The target is a Pseudomonas transcription factor of the LytR/AlgR response regulator family. Its binding site spans beta strands and neighboring loops, mixing hydrophobic side chains with charged ones.

The target sequence: MRQTFQGIPVEQITHFVAEDKYVIAYYADGFLLLRDTIRELETEFSDEFIRTHRKALVRRSLISMFKRRPDDTQAGEVLLLGTENWIPVSRSHSAQIKSAMGA

The starting binder, a nanobody numbered sequentially along its chain: QVQLVESGGGLVQAGGSLRLSCAASGSISSINIMGWYRQAPGKERELVAAIASTGSTDYADSVKGRFTISRDNAKNTVYLQMNSLKPEDTAVYYCNFKKLPPRYADFDSPDYWGKGTPVTVSS

The two are predicted to dock like this:
Amino acid sequence: MRQTFQGIPVEQITHFVAEDKYVIAYYADGFLLLRDTIRELETEFSDEFIRTHRKALVRRSLISMFKRRPDDTQAGEVLLLGTENWIPVSRSHSAQIKSAMGA
Amino acid sequence: QVQLVESGGGLVQAGGSLRLSCAASGSISSINIMGWYRQAPGKERELVAAIASTGSTDYADSVKGRFTISRDNAKNTVYLQMNSLKPEDTAVYYCNFKKLPPRYADFDSPDYWGKGTPVTVSS
Repeated sequence: MRQTFQGIPVEQITHFVAEDKYVIAYYADGFLLLRDTIRELETEFSDEFIRTHRKALVRRSLISMFKRRPDDTQAGEVLLLGTENWIPVSRSHSAQIKSAMGA
Repeated sequence: QVQLVESGGGLVQAGGSLRLSCAASGSISSINIMGWYRQAPGKERELVAAIASTGSTDYADSVKGRFTISRDNAKNTVYLQMNSLKPEDTAVYYCNFKKLPPRYADFDSPDYWGKGTPVTVSS
């Protein structure tokens, strides 16, 4: 497993979000552009991160709240502890995320 | 709204250089990604290079080592220095701007695109 992304320790990464041609890795003071896919990152870091959406992978230990979307009650968002970021949770991933929070 | 104005395209001999510029104006967020895409006739549009407002960069393999993306955050302007140009670099080059919202509740926010600037590299 990689220990850093562009000099940023992996433990500082809070979540990954896919765009069309690259993945954004977020940390407290900024973000990085990565060539990795969400699938590759999910496989490599499955112990630390969990998929919330086809475009989003979040640090398991930071998931703190689940909130249903006002415009689609079968989808939602999770708040990452220590950030002010709400990350989308797709319909197909909602049960997985709720189960991970109950553990 | 974000408006993008591209400049710097044209005709150049193989081995030559061009510098593209793209100035962004309007509702500019401090957290954003700017970049260059290109589309050749009969091909899909492809990423050439992207640069985050934080300075992190990404390059297509085909241009790595030859092209350099940079930005001036005070002017909201992105630059693409294209060196060692090849005929296969011939394309229309498009500037792209992405806002990164502080709350990521919805993936439907549109990108903003320039009108494109043609680059032709003759052999």

All structures and changes in binding here are computed, not measured. Each candidate is built on the best design so far, called the reference, and compared with it.

## Ser56 to Gly

Is predicted binding stronger or weaker with Ser56 to Gly? Much weaker. In the binder's CDR2 loop, Ser56 hydrogen-bonds to the target's Gln6 and Leu33 backbone and rests against its Leu32. Glycine has no side chain to offer, and the binder can no longer be placed reliably.

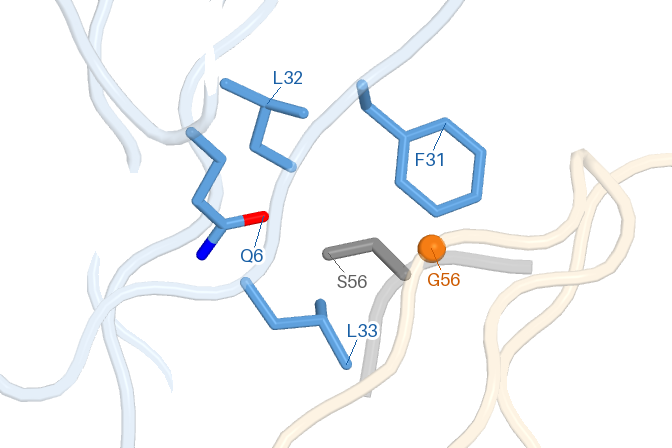
Ser56 to Gly, with the old side chain gray, the new residue orange, and target Gln6, Leu32 and Leu33 blue. Only one of the repeated predictions is pictured each time, with dashes for its possible hydrogen bonds; some don't hold up in repeat predictions, and the text doesn't count them.

## Leu100 to Gly

Is binding lost with Leu100 to Gly, in CDR3? Yes, predicted binding declines. Leucine lies against target Ile24 and Phe31, while glycine makes no lasting contact, probably leaving that hydrophobic patch less covered.

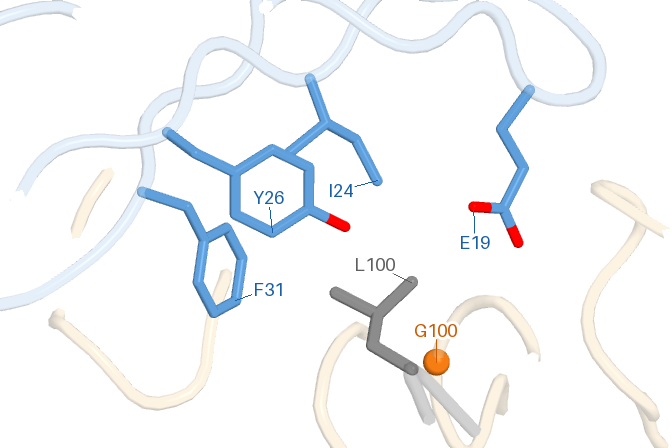
Leu100 to Gly near target Ile24, Tyr26 and Phe31.

## Ala105 to Arg

Does Ala105 to Arg make a stronger binder or a weaker one? A stronger one, by prediction, and it becomes the reference. This CDR3 alanine only grazes the target. Arginine sits near the like-charged target Lys67, while binder Arg103 leaves both that lysine and target Trp86. These contacts don't explain the gain.

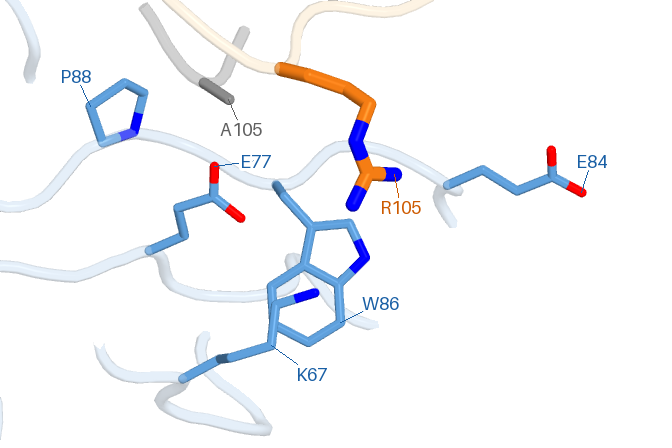
Ala105 to Arg near target Lys67, Glu77 and Trp86.

## Thr54 to Lys, Asp106 to Met

Do Thr54 to Lys and Asp106 to Met reduce affinity? Yes, modelled affinity falls. In CDR2, lysine still touches target Phe31 but loses threonine's hydrogen bond to its backbone. In CDR3, methionine gives up a faint contact with target Pro88. The lost bond is a plausible cause, though the edits aren't separated.

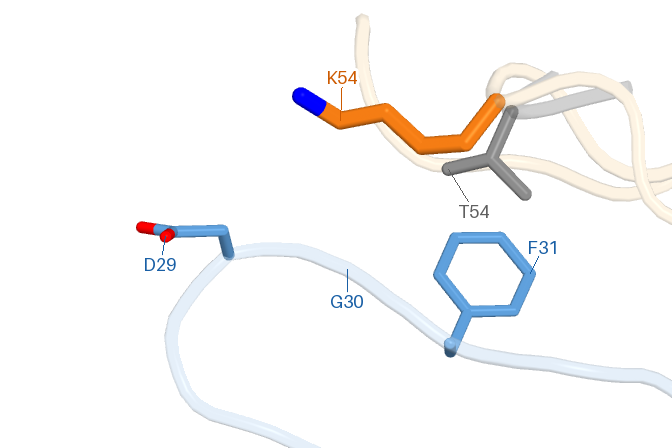
Thr54 to Lys near target Asp29, Gly30 and Phe31.

## Thr54 to Asp

Which word fits binding with Thr54 to Asp, stronger or weaker? Weaker, the prediction says. Aspartate only brushes target Tyr27 and Phe31, and contacts shift elsewhere. Like lysine, it loses the backbone hydrogen bond, suggesting that threonine's hydroxyl suits this strand.

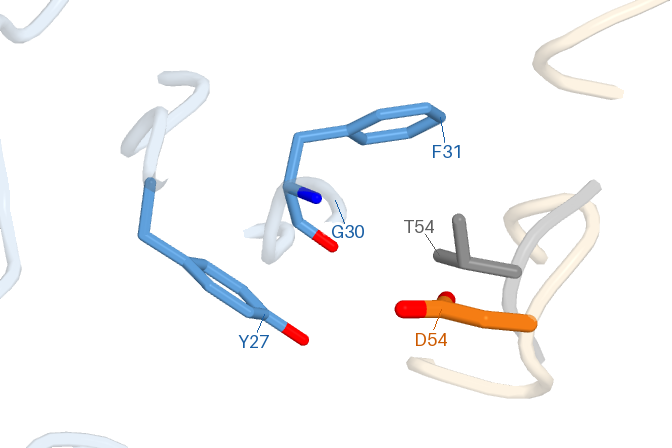
Thr54 to Asp near target Tyr27, Gly30 and Phe31.

## Ser56 to Leu

Does Ser56 to Leu cost any binding? Yes, predicted binding drops sharply, and no dependable arrangement of the complex emerges. Leucine might seem a good neighbor for target Leu32, but its side chain cannot hydrogen-bond as serine's does.

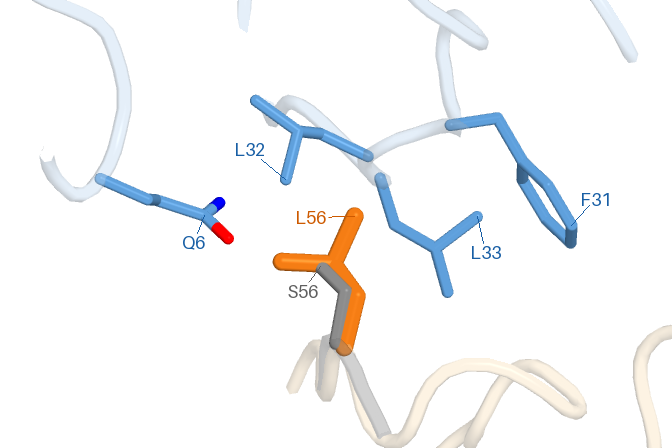
Ser56 to Leu, overlaid on the reference pose, near target Gln6, Leu32 and Leu33.

## Leu100 to Gly, alongside Arg105

With Arg105 now in place, does Leu100 to Gly give a stronger or weaker binder? A far weaker one, as modelled. Leucine's contacts with target Ile24 and Phe31 vanish again, and binder Lys98 loses a salt bridge to target Glu19. Glycine may also loosen the loop.

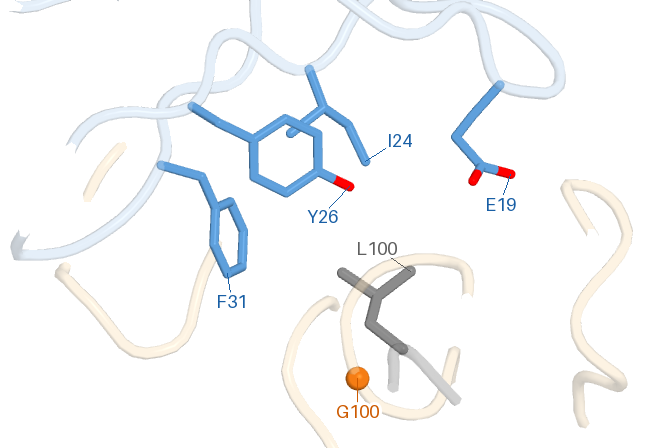
Leu100 to Gly near target Glu19, Ile24 and Phe31.

## Asn32 to Trp, Arg103 to Glu

Do Asn32 to Trp and Arg103 to Glu lower affinity? Yes, expected affinity falls steeply. In the reference, CDR1's Asn32 skims target Phe31, and CDR3's Arg103 skims target Glu84 and Asn85. The candidate has no trustworthy placement, and the added bulk, the charge reversal or both could be responsible.

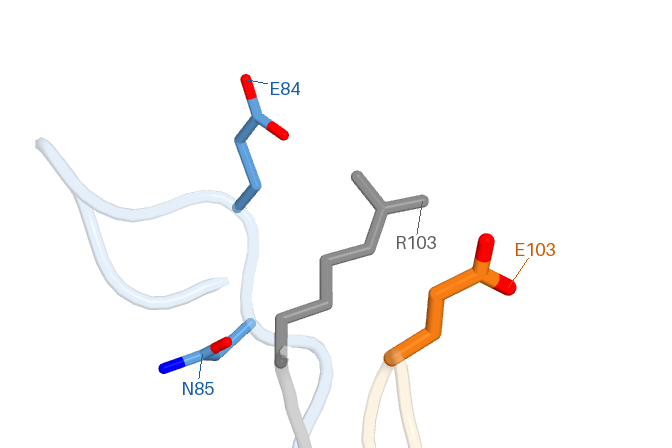
Arg103 to Glu, overlaid on the reference pose, near target Glu84 and Asn85.

## Ser53 to Met

Is binding stronger or weaker with Ser53 to Met? Neither: it is predicted to be about equal, so the reference stays. Both side chains at this CDR2 position only graze target Phe31. Elsewhere, binder Asp106 gains a salt bridge to target Arg69, while binder Thr54 loses its packing against target Phe31.

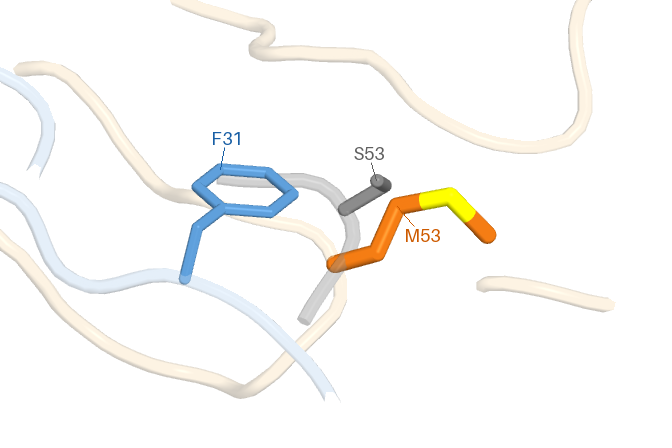
Ser53 to Met near target Phe31.

## Ser56 to Tyr

Is binding lost with Ser56 to Tyr? Yes, the computed loss is large, and the binder's position becomes uncertain. Tyrosine keeps a hydroxyl, but its ring probably holds it too far out to reproduce serine's bonds to target Gln6 and Leu33.

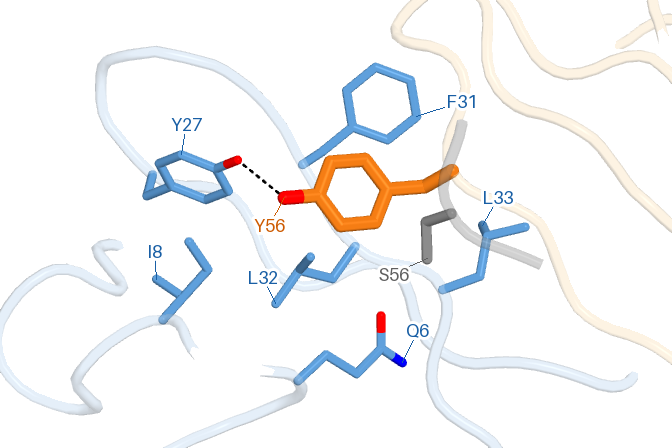
Ser56 to Tyr near target Gln6, Ile8, Leu32 and Leu33.

## Ile31 to Arg

Which describes the Ile31 to Arg candidate, a stronger binder or a weaker one? Stronger in the prediction, and the edit is kept. This CDR1 arginine preserves isoleucine's contact with target Phe31. Meanwhile, binder Arg103 meets target Trp86 and binder Asp106 forms a salt bridge with target Arg69, so the benefit may be indirect.

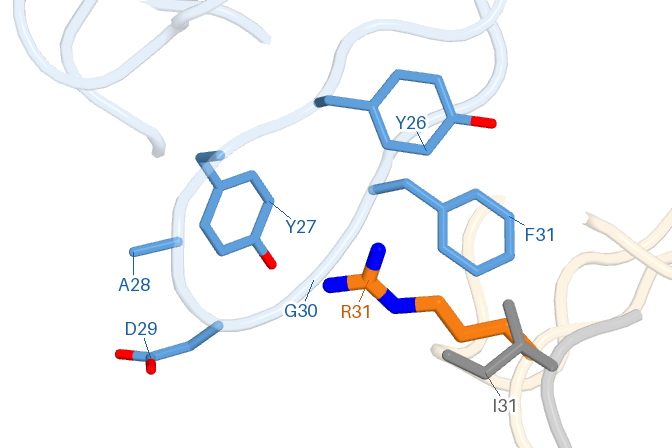
Ile31 to Arg near target Tyr26, Asp29 and Phe31.

## Ala50 to Ile, Thr57 to Ser

Do the CDR2 edits Ala50 to Ile and Thr57 to Ser reduce affinity? Yes, predicted affinity decreases. Isoleucine keeps alanine's contact with target Tyr22 and adds target Leu33, while serine loses threonine's light touch on that leucine. The contacts don't account for the decline, and neither edit is tested alone.

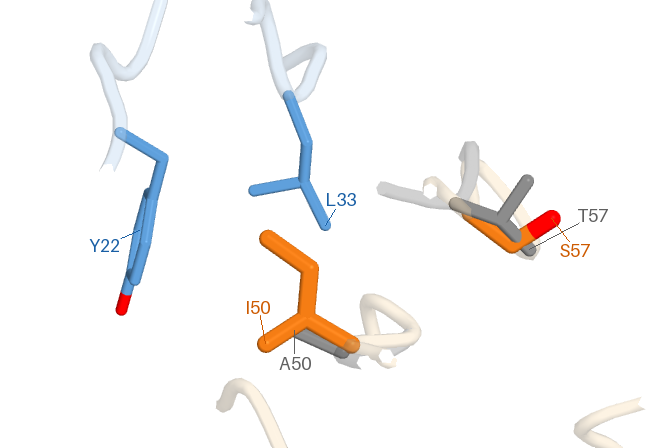
Ala50 to Ile and Thr57 to Ser near target Tyr22 and Leu33.

## Ser56 to Pro

Does Ser56 to Pro leave binding stronger or weaker? Far weaker, as computed. Proline still rests against target Leu32, but the hydrogen bonds to target Gln6 and Leu33 are gone. It has neither a hydroxyl nor a backbone NH, and packing alone appears insufficient.

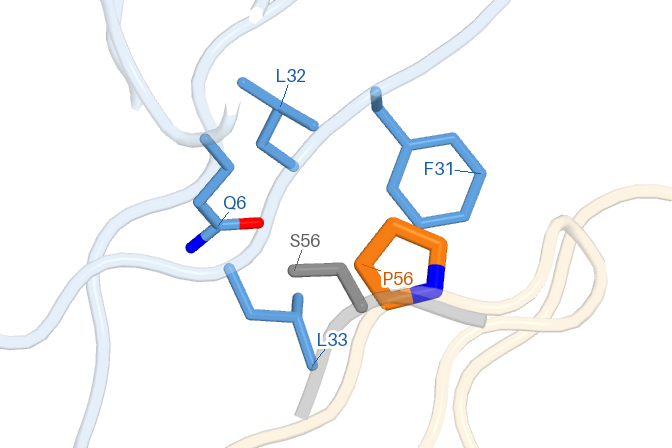
Ser56 to Pro near target Gln6, Leu32 and Leu33.

## Ile33 to Val, Phe107 to Leu

Is binding lost with Ile33 to Val and Phe107 to Leu? No, predicted binding improves, and both edits join the reference. In CDR1, valine keeps target Tyr22, Phe31 and Leu33 but lets go of Ile24. In CDR3, leucine keeps target His53, Lys55 and Pro88, drops Val17 and Ala56, and adds a hydrogen bond from its own backbone to Lys55. Smaller side chains may let the binder settle better, though neither edit can take the credit alone.

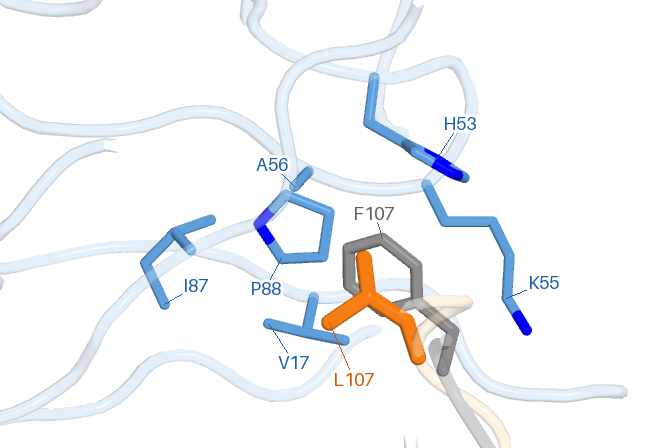
Phe107 to Leu near target His53, Lys55 and Pro88.

## Arg105 to Ser

Does Arg105 to Ser yield a stronger binder or a weaker one? A weaker one, by prediction. Serine removes a positive charge near target Arg69 but, like the original alanine, only skims the surface. Binder Arg31 and Tyr104 even gain contacts with target Tyr26, so arginine's advantage remains unexplained.

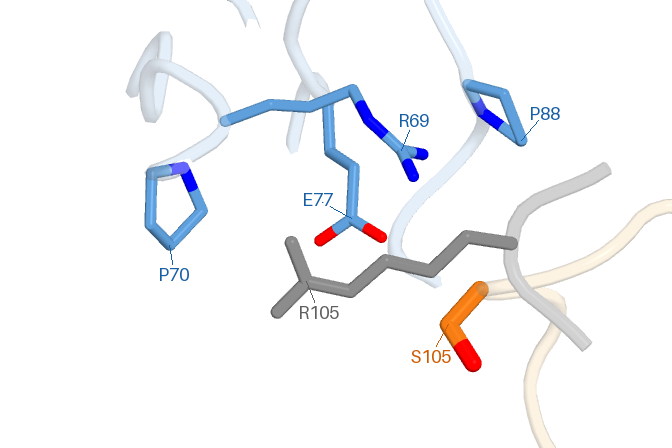
Arg105 to Ser near target Arg69, Glu77 and Pro88.

## Asn32 to Ile

Does Asn32 to Ile reduce affinity? Yes, modelled affinity drops greatly. Both residues make only glancing contact with target Phe31, so the interface offers no explanation. Asparagine may help shape CDR1.

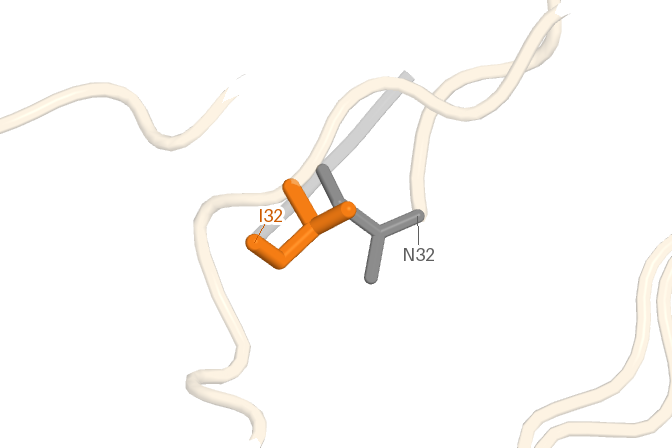
A close-up of Asn32 to Ile, with no target residue near enough to draw.

## What this target wants

The best design carries Ile31 to Arg, Ile33 to Val, Ala105 to Arg and Phe107 to Leu. It is predicted to bind far better than the start, with a confidently modelled interface.

Its sequence: QVQLVESGGGLVQAGGSLRLSCAASGSISSRNVMGWYRQAPGKERELVAAIASTGSTDYADSVKGRFTISRDNAKNTVYLQMNSLKPEDTAVYYCNFKKLPPRYRDLDSPDYWGKGTPVTVSS

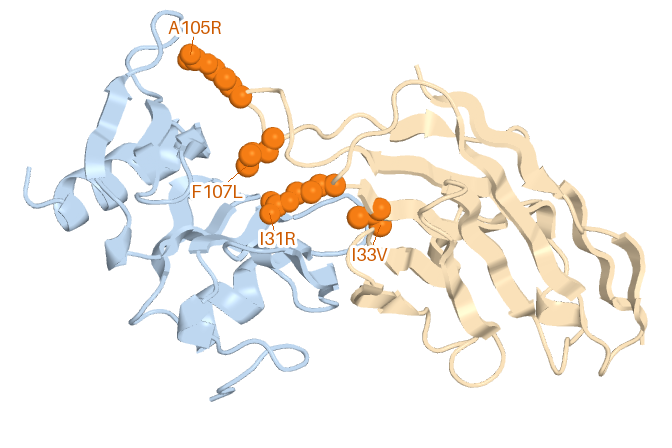
The final complex, with the target pale blue, the binder pale orange and the changed side chains as orange spheres.

The predictions favor small hydroxyl side chains along the target strand from Phe31 to Leu33: binder Ser56 above all, and Thr54. They also favor aliphatic cover, with binder Leu100 over target Ile24 and Phe31. Binder Val33 against target Tyr22, Phe31 and Leu33, and binder Leu107 beside target His53, Lys55 and Pro88, are favored as a pair.

Around these, salt bridges that no edit tests directly link binder Asp58 and Asp61 to target Arg35, binder Lys98 to target Glu19, and binder Asp108 to target Lys55. Arginine is preferred at binder positions 31 and 105, for less evident reasons.

In the binder, the predictions argue against replacing Ser56, putting a charge at position 54, stripping Leu100 to glycine, or swapping Asn32 for a bulky hydrophobic residue, however slight its contact looks.